Side-chain choices in a minibinder for a flavodoxin-like protein

The target is a flavodoxin-like domain-containing protein, with the sequence: MAYSKILIAYFSRRGNNYVGGRIMNLPIGNTEVIAKKIQELTGGDMFEIKTVKAYPEDYTETTEVAKEEKRQNARPELANKLDDINSYDVIFLGYPNWWGTMPMAVFTFLESYDFAGKTIVPFCTHEGSGMGSSERDIKKLCPNAKVLPGLAIRGSNVSKADKDIADWLKRLGFTS

The binder is a 63-residue minibinder, starting from: QTAAEVVNELEAAKTPEQALEVARKYGLKPDPDVENGYIIEASDGVRVQLVIQGDRHVVVVMD

Backbone model:
């Protein structure tokens, strides 16, 4: 497929995360690592989805905040905005799996712009839960977008994910 | 039993009934926020969620 302009939008948590069976302090969040690898292969523009209110540094406390956000169907306010979504044909959308779907901040992002006629390509980092319901949730939030098959990558494997990403992008027609 | 061990055993279960039996071994509690959801607190302090969806089950750990 020939696409004129690619955005790589992602939510990522650095610092204390559950990775490979233990809590680790990540200098770069796992979703961001994957986003950078996609950018290297596609040349897309990078956009990090950032919230006004920071999540706690403590992992367990963060999981509690995230669970409450999901329970309330919250829309955390975003600290940054895209000026022009209309110029992008393809949106790679990256997120960790938080309690079975995307972090609620990603729901805020998807509701903040018009994705009609655009292609959304999900990628998700997880530690065993896969994509959860996230692809269904994206389709529900963006019913007039084309949602392509996403890629789920274990956070503990992000450093070894180059071939999986390259193969996925080739299958979808973004690389030769 | 660490979260990784709990997750591995729950994912190996072939039916929701088997998954619940595994979860009972580790001390499951109902998740008040999720219908047909359960929380297991692993020995490393990481919470594992089990959700029953008809004839399937889903295992969730927040990364």
């Amino acid at each position: 497929m020939a696409y004129s302009k690619i955005l790589i939008a992602y939510f990522s948590r650095r610092g204390n995360n559950y990775v490979g069976g233990r809590i680790m302090n990540l200098p770069i969040g796992n979703t961001e690592v994957i986003a950078k690898k996609i950018q290297e292969l596609t040349g897309g523009d990078m956009f990090e989805i950032k919230t006004v209110k920071a999540y706690p540094e403590d992992y367990t406390e963060t999981t509690e905040v995230a669970k409450e956000e999901k329970r309330q169907n919250a829309r955390p306010e975003l600290a940054n905005k895209l000026d022009d979504i209309n110029s992008y044909d393809v949106i790679f959308l990256g997120y960790p799996n938080w309690w079975g779907t995307m972090p609620m901040a990603v729901f805020t992002f998807l509701e903040s712009y018009d994705f009609a006629g655009k292609t959304i390509v999900p990628f998700c980092t997880h530690e065993g839960s896969g994509m959860g319901s996230s692809e269904r949730d994206i389709k529900k939030l963006c019913p007039n977008a084309k949602v392509l098959p996403g890629l789920a990558i274990r956070g503990s494997n992000v450093s070894k994910a180059d071939k999986d990403i390259a193969d996925w992008l080739k299958r979808l027609g973004f690389t030769s | 039993q660490t979260a990784a061990e709990v997750v591995n055993e729950l994912e190996a279960a072939k039916t929701p009934e088997q998954a619940l039996e595994v979860a009972r071994k580790y001390g499951l509690k109902p998740d008040p926020d999720v219908e047909n959801g359960y929380i297991i607190e692993a020995s490393d302090g990481v919470r594992v969620q089990l959700v029953i969806q008809g004839d399937r089950h889903v295992v969730v750990v927040m990364d």

The site on the target includes the aromatic residues Y18, Y59, W98 and W99, a helix bearing E64, K67, K70 and R71, and a polar stretch from T125 to S129. All structures and outcomes here come from a prediction model, with nothing measured in a laboratory. Each candidate is made from the best design so far, called the template, and compared with it.

1. With D63Q, at the binder's C-terminus, predicted affinity rises. The aspartate rests against target P96 and H126, whereas the glutamine lies against T125 and hydrogen-bonds to it. A longer, neutral side chain probably reaches this polar partner more easily. D63Q is carried forward.

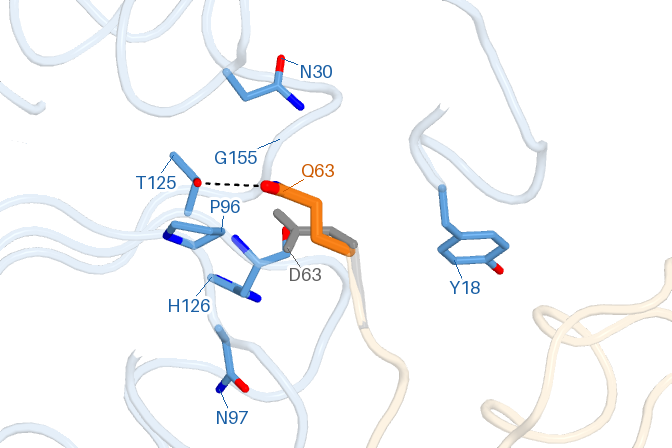
D63Q near target P96, T125 and H126, with the old side chain in gray, the new one in orange and target residues in blue. Dashes in these pictures mark polar contacts in a single prediction; the text goes by what most predictions agree on, which may be fewer bonds.

2. The I39R/Q63M candidate is expected to be a far weaker binder. I39, on the binder's first strand, touches target W99, but arginine there finds no steady partner. M63 gives up the T125 hydrogen bond, meets H126, E127 and S129, and pairs its backbone with that of N97. The binder docks differently, and the cost cannot be divided between the two substitutions.

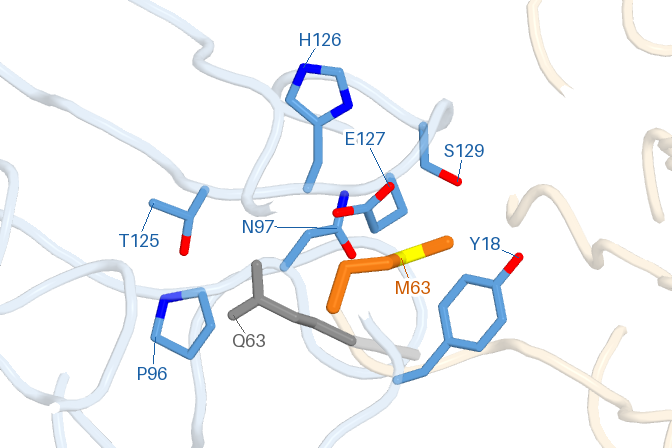
Q63M with target N97, T125, H126, E127 and S129.

3. R47N, on the second strand, is predicted to be harmful. Arginine lies against target W99, while asparagine only grazes it. The shorter side chain seems unable to cover much of the tryptophan ring.

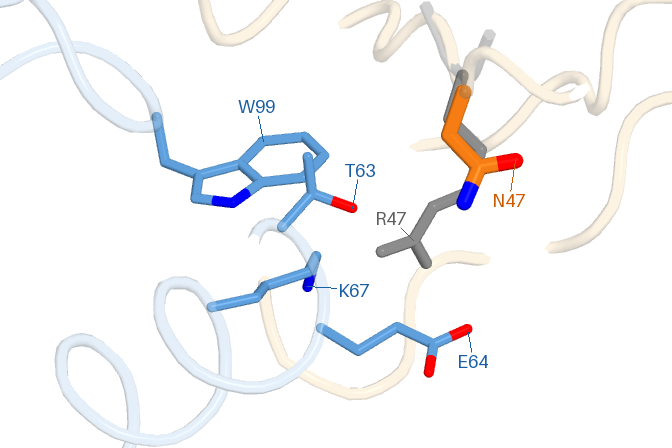
R47N beside target T63, E64, K67 and W99.

4. Predicted affinity falls with M62Q, in the binder's tail. Methionine nestles among target T62, T63, A66, W98 and W99. Glutamine keeps the backbone hydrogen bond to Y59 and still touches T63 and W98, but loses T62, A66 and W99. A polar amide probably suits this largely nonpolar pocket less well than a thioether does, and contacts gained by binder A4, V61 and Q63 do not compensate.

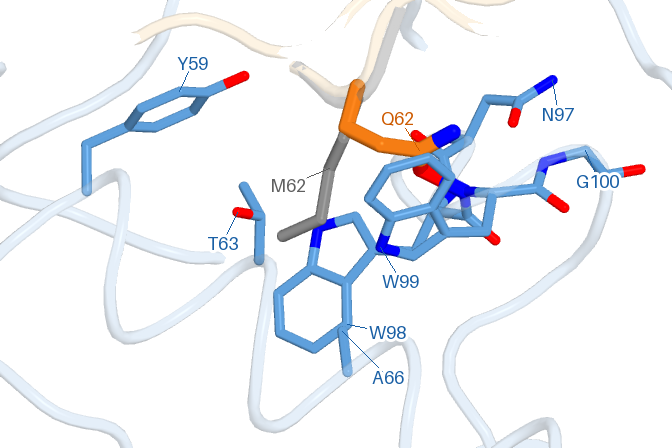
M62Q among target Y59, T63, A66, W98 and W99.

5. D31Y/D33W/V60N is predicted to be very harmful. The two aspartates, in a binder loop, form salt bridges with target K67, which their aromatic replacements touch without pairing its charge. On the third strand, position 60 trades contact with W99 for a hydrogen bond to S129. Binder R47 also leaves W99, pairing with E64 but approaching the like charge of K67. Lost salt bridges and poorer cover of W99 are both plausible causes.

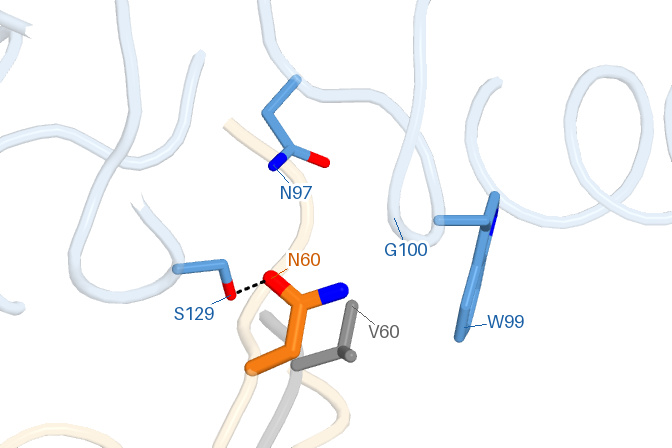
V60N with target N97, W99, G100 and S129.

6. With V46F, on the second strand, predicted affinity falls sharply. Valine fits among target Y18, I23 and Y59. The candidate cannot be placed reliably on the target, so the contacts of the phenylalanine are unknown. Both side chains are hydrophobic, which suggests that the ring is too large for the space.

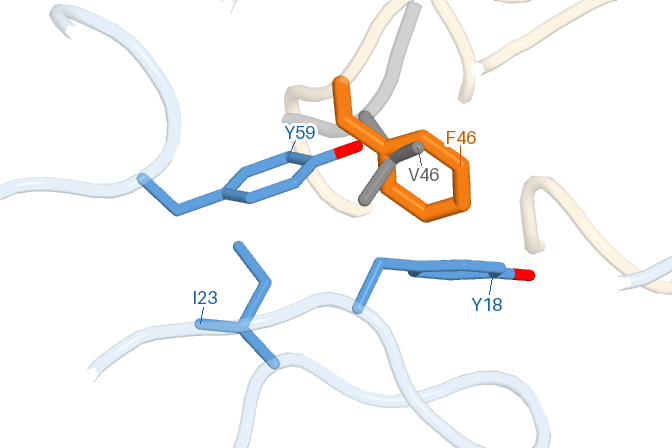
V46F laid onto the template's pose, beside target Y18, I23 and Y59.

7. M62L is expected to give a much weaker binder. Methionine occupies the pocket beside target W98 and W99, but with leucine no trustworthy complex emerges. Nonpolar character alone appears insufficient here: leucine is branched and shorter, and may not fit where the slender, flexible methionine does.

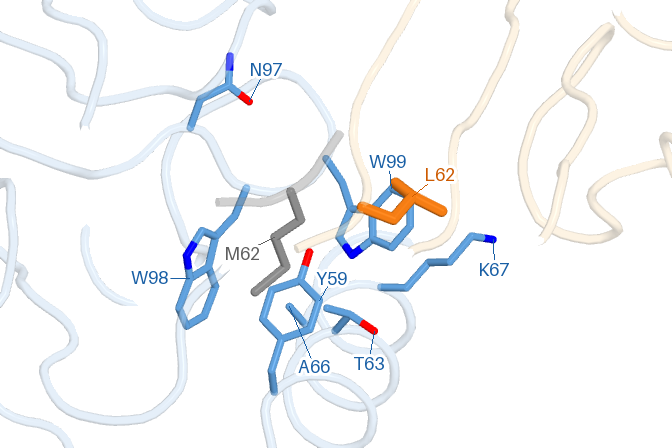
M62L overlaid on the template's pose, among target T63, A66, W98 and W99.

8. Predicted affinity falls for I39M/M62F. M39 touches target W99 as isoleucine does. F62 keeps all the partners of the methionine and also leans on Y59, while binder Q63 gains contacts with Y18 and H126. These contacts do not explain the decline, and either substitution could be responsible.

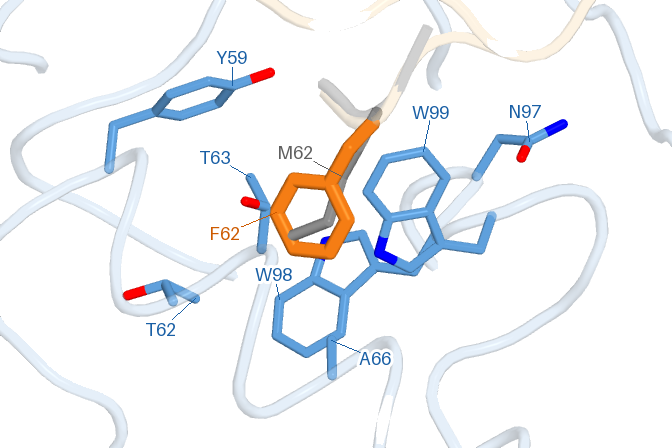
M62F with target Y59, T62, T63, A66, W98 and W99.

9. V51R/V59I is predicted to be helpful. V51, on the second strand, has no steady target contact, whereas arginine reaches the backbone of W99 and hydrogen-bonds to it, despite the nearby positive charge of K70. Binder position 59, on the third strand, only brushes S129 with either side chain. The new hydrogen bond is the likelier explanation, though this candidate does not isolate it. Both substitutions join D63Q in the template.

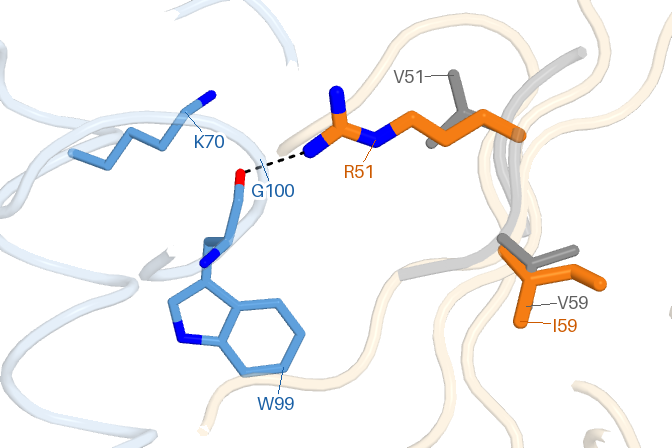
V51R and V59I with target K70, W99 and G100.

10. With A3G/R47G/V60R, predicted affinity falls steeply. In the template, A3 on the first helix touches target Y18, R47 hydrogen-bonds to T63, and both R47 and V60 lie against W99. The candidate has no dependable placement. The glycines remove side chains and may loosen the helix and strand, while arginine brings bulk and charge to a valine's position. Any of these could contribute.

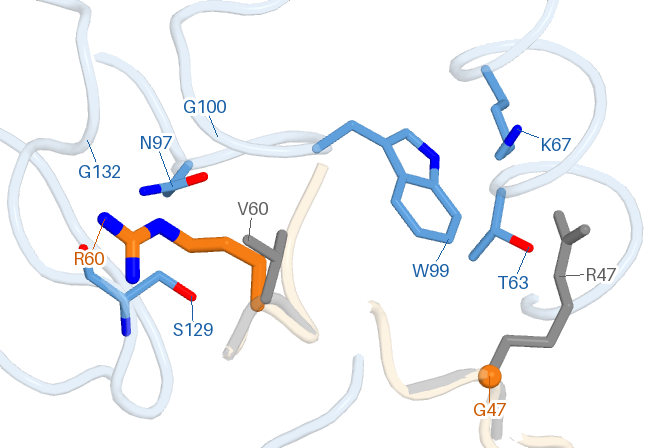
V60R and R47G laid onto the template's pose, near target T63, W99 and S129.

11. The R47Y candidate is expected to be a stronger binder. Arginine hydrogen-bonds to target T63 and touches W99. Tyrosine keeps the W99 contact, and instead rests against E64 and hydrogen-bonds to it. Taken with R47N, this suggests that the position needs a side chain large enough to cover W99 and reach the target helix, with no need for a positive charge. R47Y enters the template.

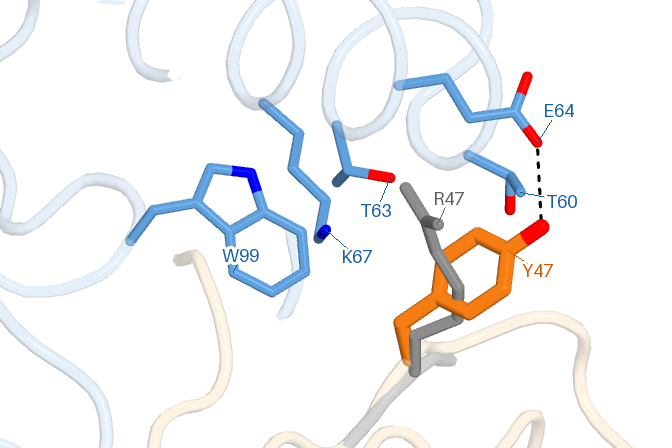
R47Y beside target T63, E64, K67 and W99.

12. R51G/Q63M is predicted to be very harmful. Glycine loses the hydrogen bond to the target's W99 backbone and, as the binder settles in another orientation, merely skims Y18. M63 leaves T125 for H126, E127 and a backbone hydrogen bond with N97. Both candidates so far that carry Q63M dock differently, which casts suspicion on it, but each also removes an interaction with W99.

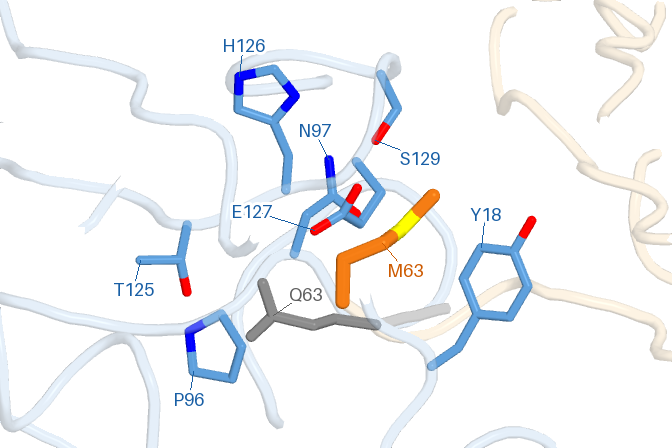
Q63M near target N97, T125, H126 and E127.

13. R51W is expected to make a far weaker binder. Arginine donates a hydrogen bond to the target's W99 backbone, while the tryptophan candidate is too uncertainly placed for contacts to be read. A rigid, bulky ring probably cannot reproduce the reach of arginine and may crowd the interface.

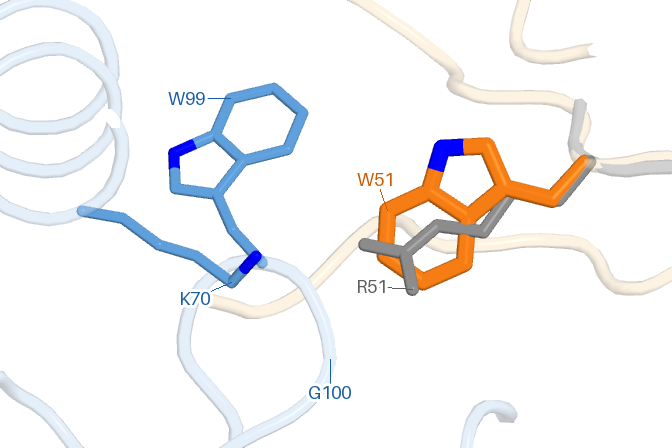
R51W overlaid on the template's pose, with target K70, W99 and G100.

14. With D44L, in the loop before the second strand, predicted affinity falls. Aspartate lightly touches target G21 and I23, and leucine grazes only I23. Elsewhere, binder A4 loses G21, V46 loses Y59, and Y47 loses its hydrogen bond to E64, although V61 gains contact with E127. The effect may be indirect: aspartate often stabilizes turns, and could help position the following strand.

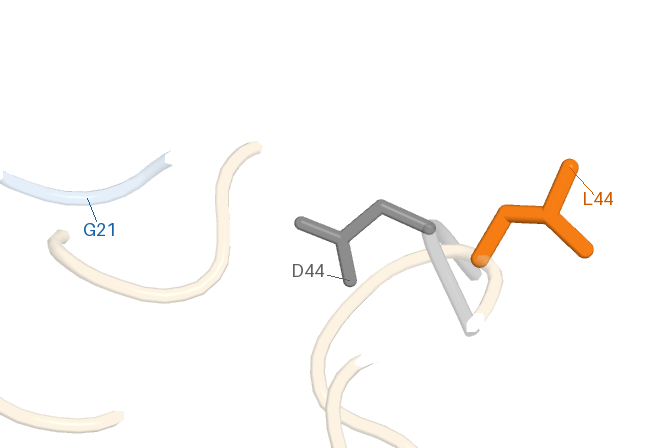
D44L beside target G21.

15. For E41K/H57F/I59V, predicted affinity rises. E41, on the first strand, has no steady partner, but lysine forms a salt bridge with target E64. Position 57, on the third strand, makes no lasting target contact before or after. Restored to valine, binder position 59 forms a backbone hydrogen bond to S129, and I39 also gains contact with K67. Reversing a charge near E64 plausibly helps, though no substitution is tested alone. All three are carried forward.

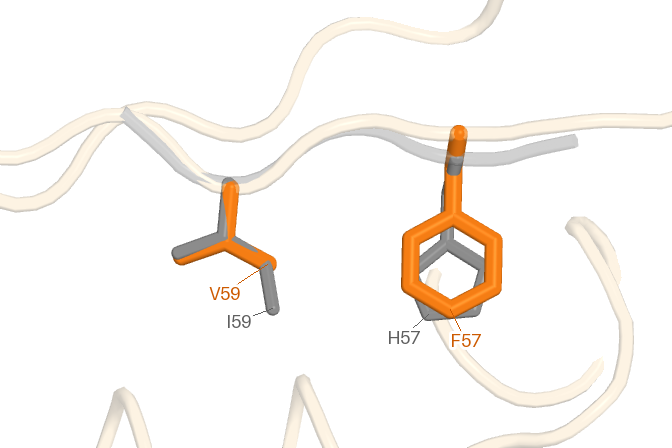
I59V and H57F, with no target residue near enough to be drawn.

16. The A4D/M62F candidate is expected to be a much weaker binder. A4, on the first helix, sits lightly against target Y18 and G21, whereas D4 forms a salt bridge with K67 in a rearranged complex. F62 lies outside the methionine's pocket, against Y18 and E127. Because F62 stays in that pocket in candidate 8, A4D may drive the rearrangement, but the templates also differ.

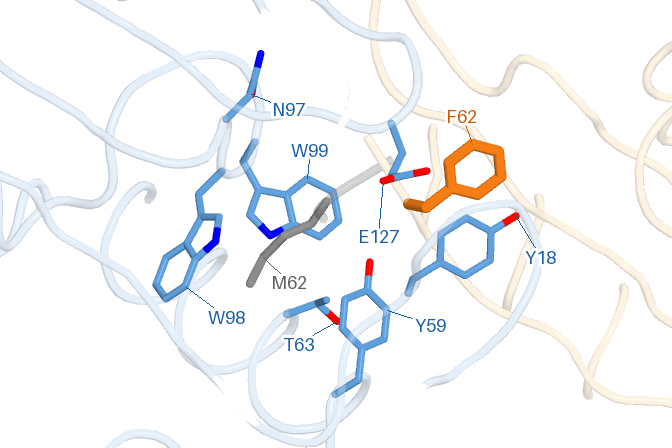
M62F with target Y18, Y59, W98, W99 and E127.

17. V60D is predicted to be harmful. Valine lies against target W99, while aspartate hydrogen-bonds to S129 and the backbone of G100. Binder K41 loses its salt bridge with E64, and R51 loses both its hydrogen bond to W99 and its proximity to K70. As the candidate containing V60N also suggests, new hydrogen bonds here seem a poor exchange for nonpolar contact with the tryptophan.

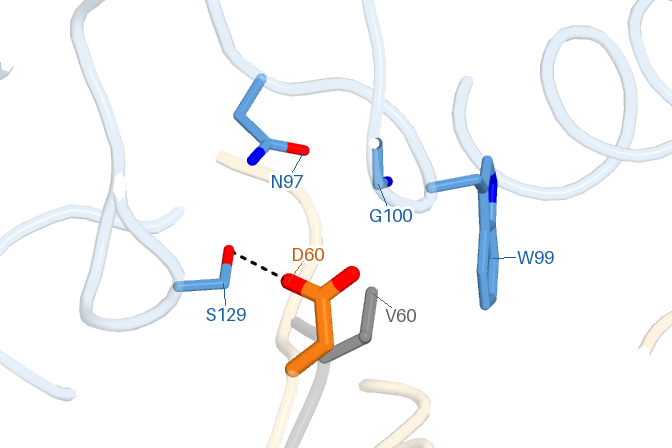
V60D among target N97, W99, G100 and S129.

The best design overall is candidate 15, which is expected to be a far stronger binder than the start and has a confidently predicted interface. It differs from the start by E41K/R47Y/V51R/H57F/D63Q.

Its sequence is: QTAAEVVNELEAAKTPEQALEVARKYGLKPDPDVENGYIIKASDGVYVQLRIQGDRFVVVVMQ

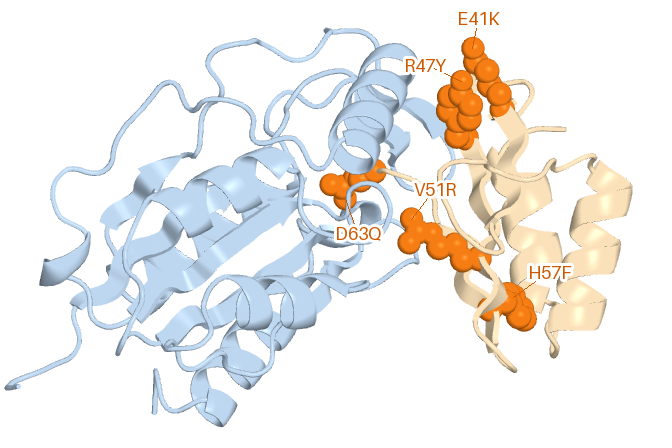
The whole final complex, with the target in pale blue, the binder in pale orange and side chains that differ from the start as orange spheres.

The predictions favor a binder that surrounds target W99. Binder I39, Y47, Q49, V60 and M62 all touch it, and R51 hydrogen-bonds to its backbone. Of the side chains tried, the preferred ones are a large aromatic with a polar tip at 47, a long, flexible hydrogen-bond donor at 51, a small nonpolar residue at 60 and unbranched methionine at 62. A compact valine at 46 suits the patch formed by target Y18, I23 and Y59.

Around this core, the predictions favor matched polar groups. Glutamine at 63 hydrogen-bonds to target T125, and aspartate is preferred to leucine at loop position 44. Binder D31 and D33 pair with target K67, and K41 with E64, although the evidence for these charges comes from combined substitutions. The changes to avoid are bulky rings at 46 or 51, a short side chain at 47, polar or charged residues at 60, and replacement of M62, even by leucine.